# Nanobody design against a HigA family antidote protein

The target is a bacterial addiction module antidote protein of the HigA family.

Target sequence: MIHEPLHPGEIIKELCINATGLTVTQVAKKLGVDRTTFSRLINGHAGISPEMAVRLSIALETPAAMWMNLQRDFDLYKAEKRRKKLRVEKITQAAA

Starting nanobody, numbered sequentially along the chain: QVQLVESGGGLVQAGGSLRLSCAASGFISSLGSIRWYRQAPGKEREWVAAILTSSGSTYYADSVKGRFTISRDNAKNTVYLQMNSLKPEDTAVYYCNVVELTESRRLDHYWGQGTQVTVSA

Predicted starting complex, target first:
Amino acid sequence: MIHEPLHPGEIIKELCINATGLTVTQVAKKLGVDRTTFSRLINGHAGISPEMAVRLSIALETPAAMWMNLQRDFDLYKAEKRRKKLRVEKITQAAA
Amino acid sequence: QVQLVESGGGLVQAGGSLRLSCAASGFISSLGSIRWYRQAPGKEREWVAAILTSSGSTYYADSVKGRFTISRDNAKNTVYLQMNSLKPEDTAVYYCNVVELTESRRLDHYWGQGTQVTVSA
Repeated sequence: MIHEPLHPGEIIKELCINATGLTVTQVAKKLGVDRTTFSRLINGHAGISPEMAVRLSIALETPAAMWMNLQRDFDLYKAEKRRKKLRVEKITQAAA
Repeated sequence: QVQLVESGGGLVQAGGSLRLSCAASGFISSLGSIRWYRQAPGKEREWVAAILTSSGSTYYADSVKGRFTISRDNAKNTVYLQMNSLKPEDTAVYYCNVVELTESRRLDHYWGQGTQVTVSA
């Protein structure tokens, strides 16, 4: 049903850099984080932490939960691709 | 699905003004941006201005700062580009662009067909 979601960093890069003309350094300063921290996020080497979600929500005037939902969907998609490799047994019994 | 129609282009003398309109049909999500680009003959498409849908914050290329103003009328679902103090180098086809986050957590880009702006010396 859902196609592979973009890494959340690609969405952040689009809205914070491509849409604004601001540099990585300028955006990192506005978010109050190290340039390296922000660079890793937008290049897909780190995920959105809850603290980063709050920082983005302030900077872009968006709900913080929205950012966490992006990360959740990405992480869950990756985990579901490995479904058949998980060794898990049902805890519940089927109703007769 | 968003459809975009630009209008308001034309011929104007240097120093003059034009207002471009980009009328959107369909819903534009609160997480995205609406942008103006331009392309002169033989040149690459150039970003001009943008407005974020979440906050209404506006951004401009250095070449147009102080002369161009992007604005949005949410009731009319329309974005404007007010172009003042026009110069011959502003001559180009101007394109409206919408970028928005889909429910599938991907980015969709929508483009209008463009409107010609010609600034005579």

All structures and changes in binding described here are computed, and none has been checked by experiment.

Round 1. The substitution R106Q in CDR3 is expected to enhance affinity, and the variant becomes the parent. Gln106 hydrogen-bonds to the backbone of target Glu4 just as Arg106 does, so that bond needs no positive charge. Elsewhere, binder Arg35 adds a hydrogen bond to the backbone of target Glu14, which may account for the gain.

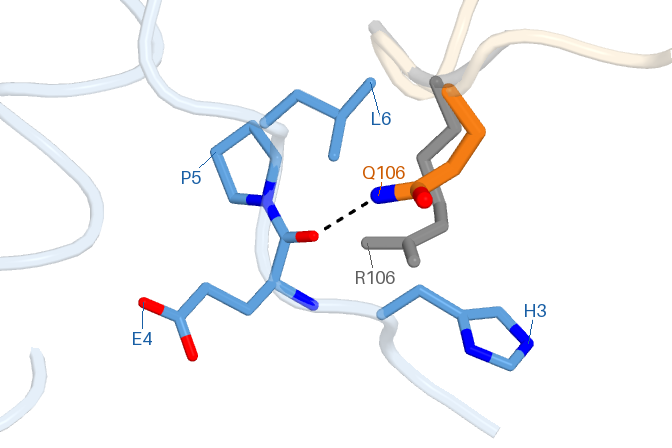
R106Q beside target His3, Glu4, Pro5 and Leu6, with the old side chain gray, the new one orange and target residues blue. Dashes in these pictures mark polar contacts in a single prediction; the description keeps to bonds found in a majority of the models.

Round 2. G32I in CDR1, A50Y and Y59H in CDR2, and Q106W together make predicted binding much weaker, so the parent stays. The variant cannot be placed reliably on the target. In the parent, Gly32 and Ala50 graze target Leu15 and Ala19. Bulky replacements may crowd these spots, though no single substitution can be blamed.

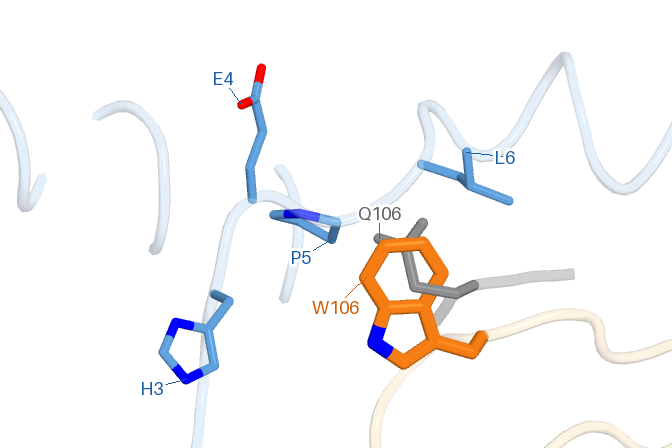
Q106W with target His3, Glu4, Pro5 and Leu6.

Round 3. The combination of Y59F, S104Y, R105G and Q106R is favored by the calculation and is carried forward. Phe59 rests on target Thr20 without needing a hydroxyl, Tyr104 meets target His3, and the restored Arg106 still bonds to the target's Glu4 backbone. Gly105 keeps a backbone-to-backbone hydrogen bond with target Leu6. It gives up the arginine's packing and its salt bridge to target Asp73, but also removes a positive charge near target Arg72. Relief of that repulsion may help, although the individual contributions cannot be separated.

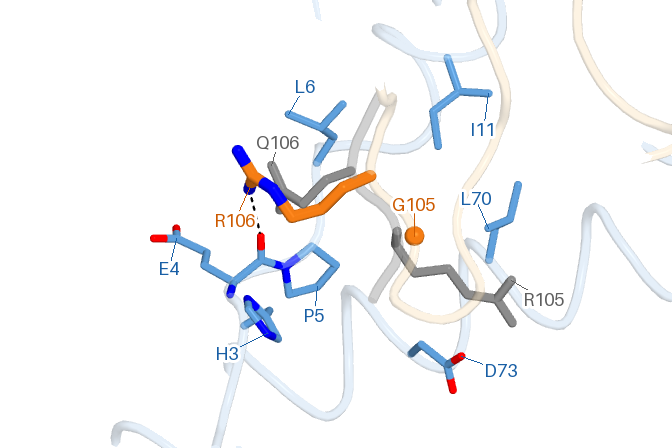
R105G and Q106R with target His3 through Leu6, Ile11, Leu70 and Asp73.

Round 4. With S30G, S55T and H109Y, predicted binding is stronger, and this variant is the new parent. CDR1 position 30 has no lasting contact before or after. In CDR2, Thr55 has an extra methyl group and touches target Leu60 as well as Glu61. In CDR3, Tyr109 lies against target Glu14 and hydrogen-bonds to it, where histidine only brushed it. Binder Val99 eases off Glu14, while binder Ala50, Leu52 and Leu101 settle against target Ala19, Leu15 and Met66, respectively. The gain plausibly reflects this closer overall fit.

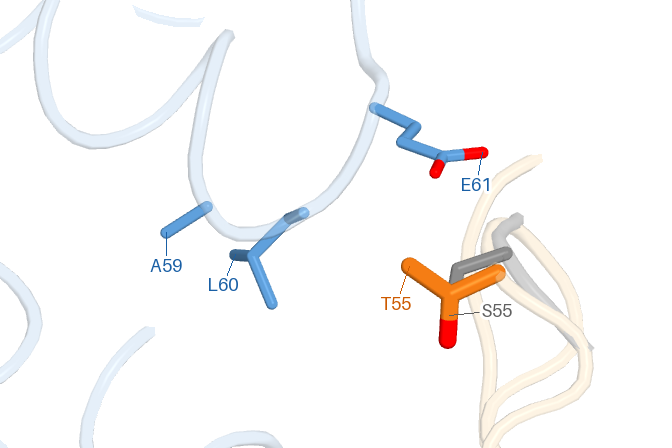
S55T beside target Ala59, Leu60 and Glu61.

Round 5. The set S33T, R35K, V99Y and R106K is computed to be strongly unfavorable and is dropped. Lys35 in CDR1 loses the salt bridge and backbone hydrogen bond to target Glu14, and binder Tyr109 loses its bond to the same residue. Lys106 no longer bonds to target Glu4. Thr33 gains contact with target Ala19, but Tyr99 adds little. Lysine preserves charge, so the reach and hydrogen-bonding geometry of arginine may be what is missing.

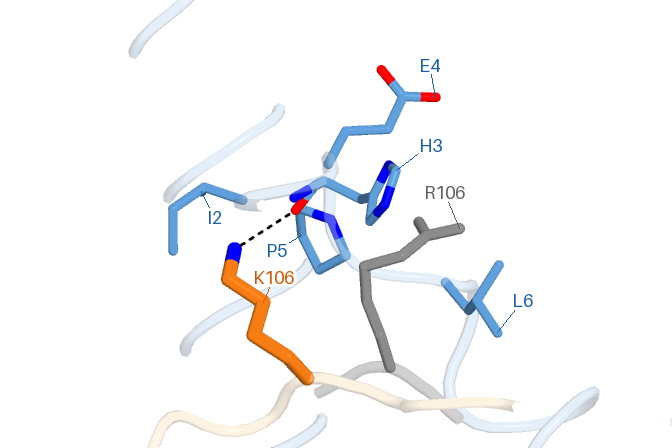
R106K with target Ile2 through Leu6.

Round 6. L52D, L101P and G105T are expected to reduce affinity sharply, leaving the parent in place. No dependable complex emerges. In the parent, Leu52 covers target Leu15, and Leu101 covers target Ile11, Met66 and Leu70. Aspartate would put charge against a nonpolar surface, while proline and the branched threonine could distort CDR3. Any of these could contribute.

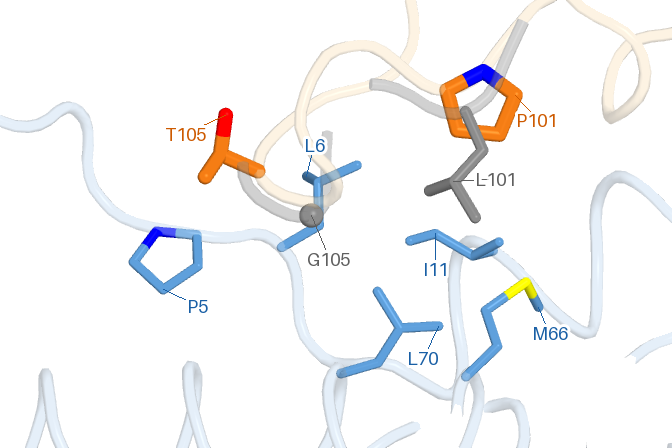
G105T and L101P with target Pro5, Leu6, Ile11, Met66 and Leu70.

Round 7. The calculation heavily disfavors L31Y, G32I, R35N and L52I, which are not kept. The binding mode is too uncertain to read new contacts from. The parent's Leu31, in CDR1, fits against target Leu15, Thr62, Met66 and Trp67, where tyrosine may be too large. Asparagine at 35 also lacks the charge to pair with target Glu14.

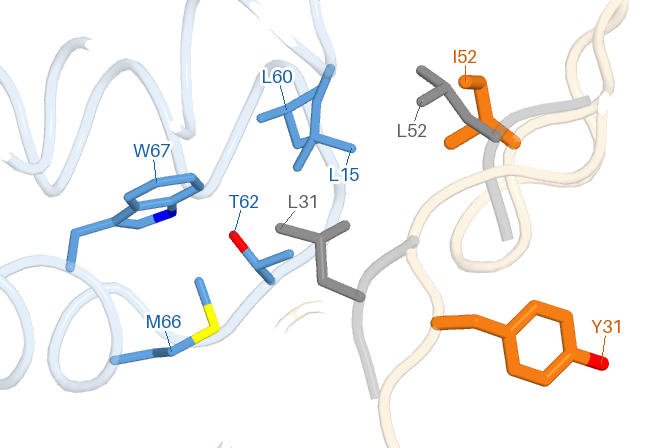
L31Y and L52I, overlaid on the parent's pose, with target Leu15, Leu60, Thr62, Met66 and Trp67.

Round 8. S33R, R35N, R106K and L107M give much weaker predicted binding, and the parent is retained. Arg33 takes over the salt bridge to target Glu14 and bonds to the target backbone at Glu14 and Asn18, while Met107 extends its contacts to target Leu15. However, Asn35 only skims the target, Lys106 loses the bond to target Glu4, and binder Tyr109 loses its bond to target Glu14. Relocating the salt bridge apparently does not compensate in this combination.

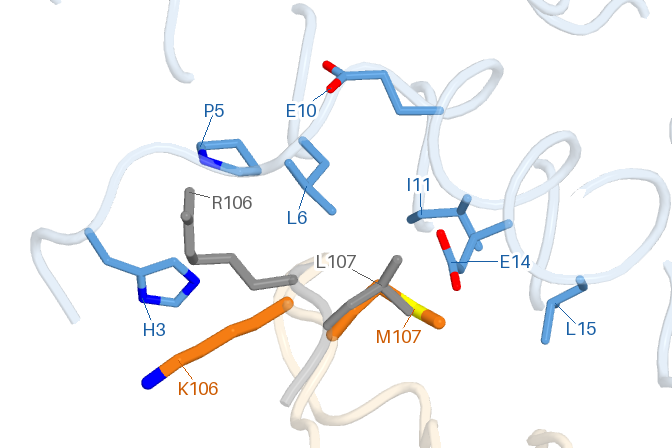
L107M and R106K with target His3, Pro5, Leu6, Glu10, Ile11, Glu14 and Leu15.

Round 9. S54N, L101M, L107F and Y109A are computed to be highly unfavorable and are discarded. Ala109 leaves target Glu14 altogether, and binder Arg35 loses its bond to that residue's backbone. Phe107 trades target Leu6 for Leu15, Asn54 moves its hydrogen bond from the target's Leu60 backbone to that of Glu61, and Met101 keeps the leucine's partners. A looser hold on Glu14 is one likely cause.

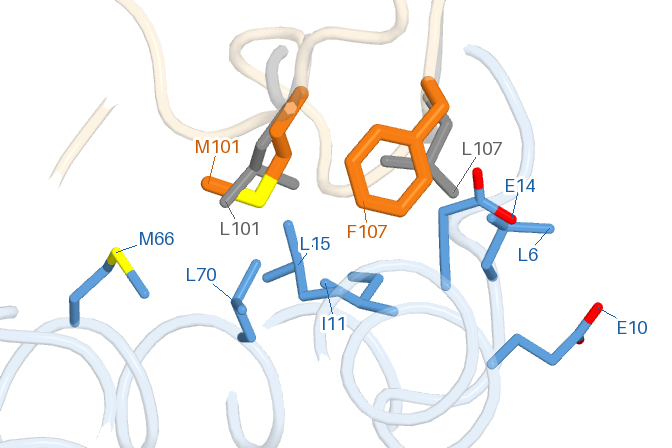
L107F and L101M with target Leu6, Glu10, Ile11, Glu14, Leu15, Met66 and Leu70.

Round 10. Y104L leaves predicted binding essentially unchanged, so the parent stays. In the current parent, Tyr104 only brushes target Pro5, whereas Leu104 leans on target His3. This CDR3 position seems to be peripheral and to have no particular need for an aromatic ring.

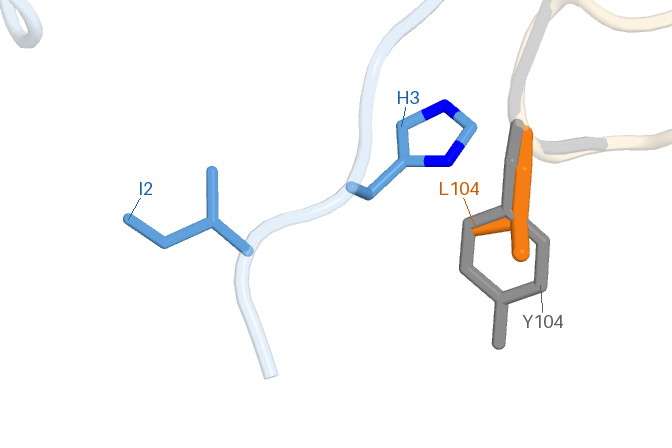
Y104L beside target Ile2 and His3.

Round 11. Together, L31E, L52E and T55L are expected to reduce affinity greatly and are set aside. The variant has no trustworthy placement on the target. Both replaced leucines touch target Leu15, and burying carboxylates on that nonpolar patch would probably be costly. The effect of Leu55 cannot be judged separately.

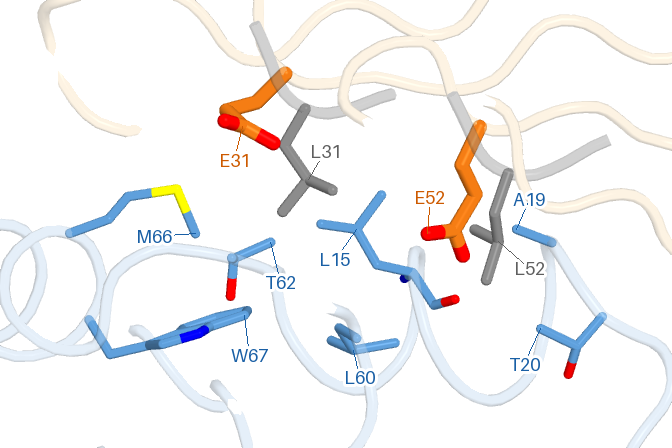
L31E and L52E with target Leu15, Ala19, Thr20, Leu60, Thr62, Met66 and Trp67.

Round 12. L101Y alone is strongly disfavored by the calculation, and Leu101 stays. Tyrosine still reaches target Ile11 and Leu70 but loses Met66. Binder Leu31 also slips off target Thr62, and binder Trp47 and Ala50 come away from target Ala19. The long, rigid ring probably fits this hydrophobic site poorly and shifts the rest of the nanobody.

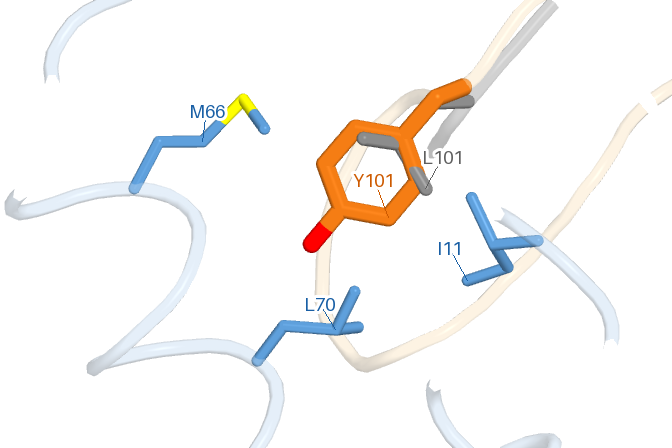
L101Y with target Ile11, Met66 and Leu70.

Round 13. Predicted binding is weaker with I28L, S54N and T55S, so the parent continues. CDR1 position 28 has no persistent contact with either side chain. Asn54 loses the serine's hydrogen bond to the target's Leu60 backbone, and Ser55 touches target Glu61 but no longer Leu60. Contacts with target Leu15 and Ala19 also thin out, suggesting that CDR2 sits less snugly.

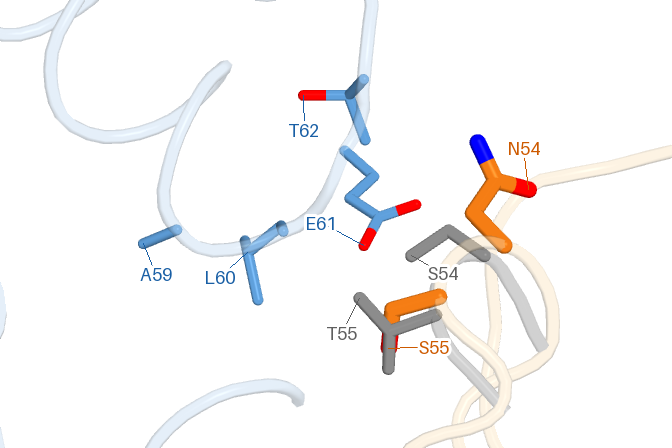
S54N and T55S with target Ala59 through Thr62.

Round 14. Y104E is computed to be unfavorable and is not adopted. Both side chains merely graze target Pro5, so the local contacts do not explain the result. Farther away, binder Arg35 loses its bond to the target's Glu14 backbone, and binder Ala50 and Leu52 lose their packing. Since leucine is tolerated here, the negative charge may be responsible.

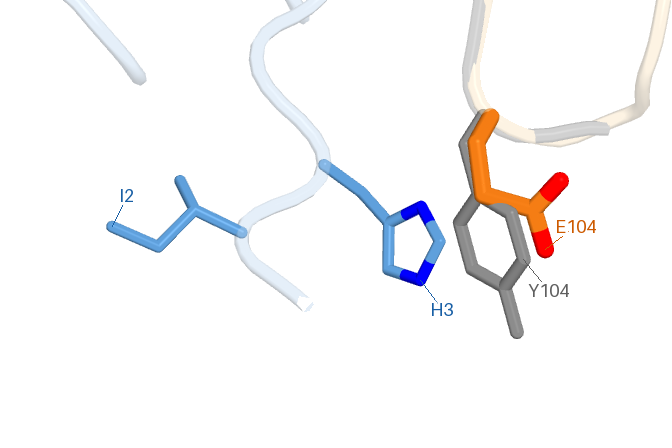
Y104E beside target Ile2 and His3.

Round 15. S54D, L101P and L107A make predicted binding far weaker, and the parent is unchanged. The computation does not settle on a credible complex. In the parent, Leu107 lies across target Leu6, Ile11 and Glu14, next to the surface covered by Leu101. Replacing both leucines probably strips CDR3 of its hydrophobic anchor, and aspartate lacks the hydroxyl with which Ser54 can bond to the target backbone.

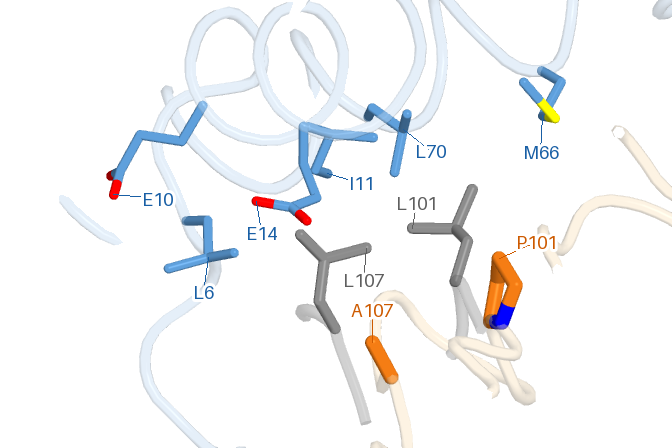
L101P and L107A, overlaid on the parent's pose, with target Leu6, Glu10, Ile11, Glu14, Met66 and Leu70.

Round 16. On its own, G105V is expected to reduce affinity severely, so Gly105 is kept. Valine gains contact with target Pro5 and Leu70 but loses the backbone hydrogen bond to target Leu6, and binder Leu101 leaves target Met66. The starting arginine makes that bond, so size alone is an unlikely explanation. Branching next to the backbone may push the loop out of position.

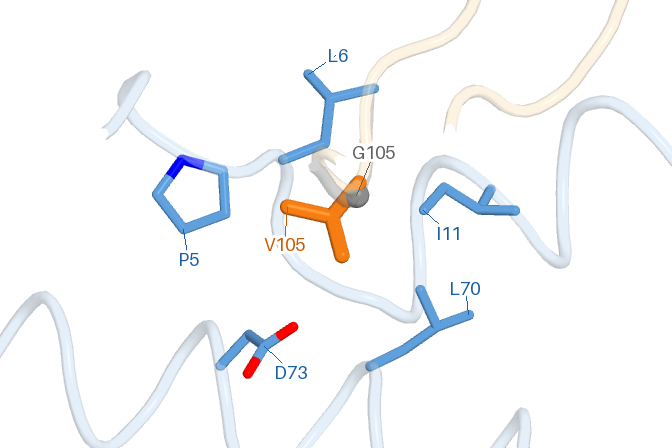
G105V with target Pro5, Leu6, Ile11, Leu70 and Asp73.

Round 17. R35A is disfavored by the calculation, and the parent keeps its arginine. Alanine forfeits the salt bridge and backbone hydrogen bond to target Glu14, along with contact to target Ala19. Binder Leu52 shifts from target Leu15 to Thr20, and binder Phe59 picks up target Leu22. This lone substitution suggests that Arg35 both contributes directly and helps position its neighbors.

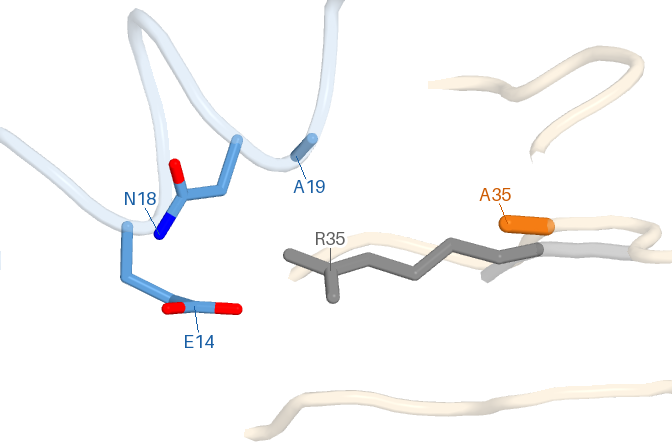
R35A with target Glu14, Asn18 and Ala19.

Round 18. With S33G, R35P, G105A and Y109K, predicted binding is weaker, and none is carried forward. Pro35 loses the arginine's bonds to target Glu14, although Lys109 forms its own salt bridge there in place of the tyrosine's hydrogen bond. Gly33 makes only faint contact. Ala105 preserves the backbone bond to target Leu6 and touches Pro5. The loss resembles that of R35A, so position 35 may explain much of it.

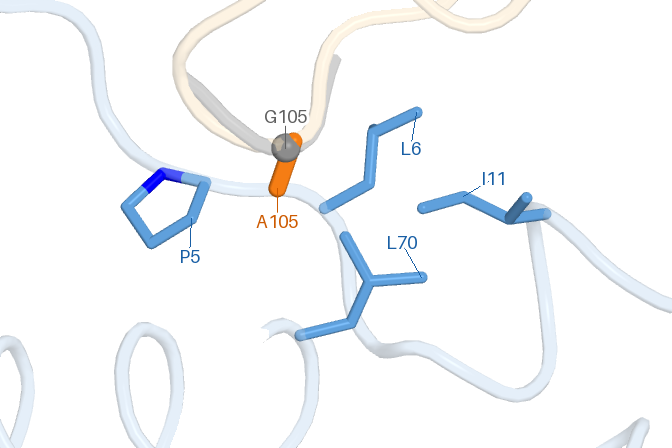
G105A with target Pro5, Leu6, Ile11 and Leu70.

Round 19. L31F, G105M and Y109F are computed to be very unfavorable, and the parent stands. Phe31 keeps the leucine's partners. Met105 lies against target Pro5, Leu70 and Asp73 but loses the backbone bond to Leu6, and binder Arg106 loses its bond to target Glu4. Phe109 still touches target Glu14 but has no hydroxyl to bond with it. The added packing seems a poor exchange for these hydrogen bonds.

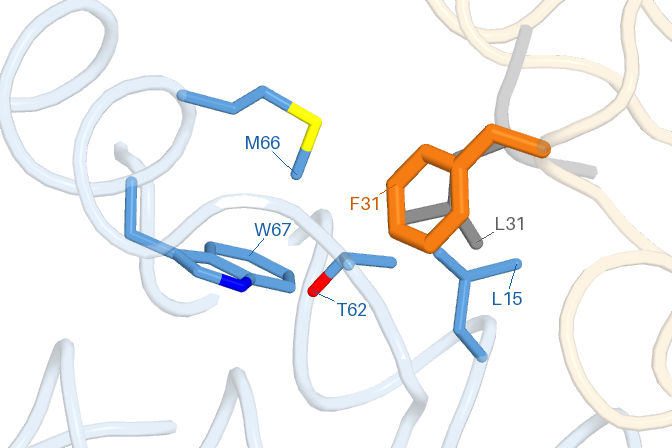
L31F with target Leu15, Thr62, Met66 and Trp67.

The best design overall is the parent from round 4, which differs from the start by S30G, S55T, Y59F, S104Y, R105G and H109Y. Its predicted binding is much stronger than that of the starting nanobody, and its interface is modelled with confidence.

Final sequence: QVQLVESGGGLVQAGGSLRLSCAASGFISGLGSIRWYRQAPGKEREWVAAILTSTGSTFYADSVKGRFTISRDNAKNTVYLQMNSLKPEDTAVYYCNVVELTEYGRLDYYWGQGTQVTVSA

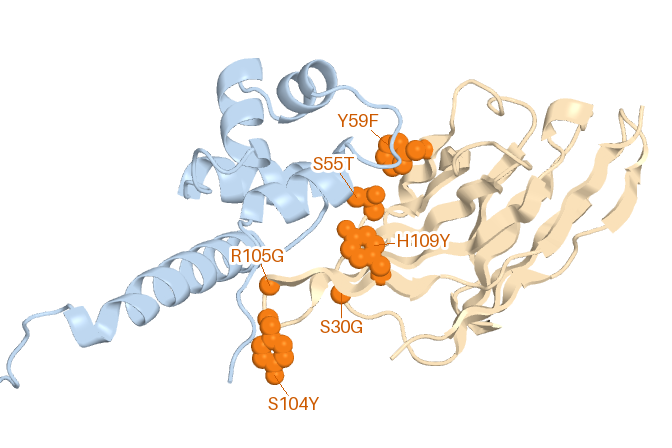
The final complex, with the target pale blue, the binder pale orange and side chains that differ from the start shown as orange spheres.

The predictions favor a binder that covers the target's hydrophobic helical surface (Ile11, Leu15, Met66, Trp67 and Leu70) and the nearby Leu6 with medium-sized aliphatic side chains, here leucines at 31, 52, 101 and 107. Target Glu14 is the main polar partner, best served among these variants by Arg35 together with Tyr109. Binder Trp47, Ala50 and Phe59 lie over the target loop from Ala19 to Gly21.

The predictions also favor hydrogen bonds to the target's backbone: Ser54 to Leu60, with Thr55 nestled alongside, the main chain of Gly105 to Leu6, and arginine or glutamine at 106 to Glu4. Position 104 accepts tyrosine or leucine. The clearest things to avoid, each disfavored on its own, are tyrosine at 101, valine at 105, glutamate at 104 and removal of the Arg35 side chain. Acidic residues on the hydrophobic patch, proline at 101 and lysine at 35 or 106 also look unfavorable, although that evidence comes only from combined substitutions.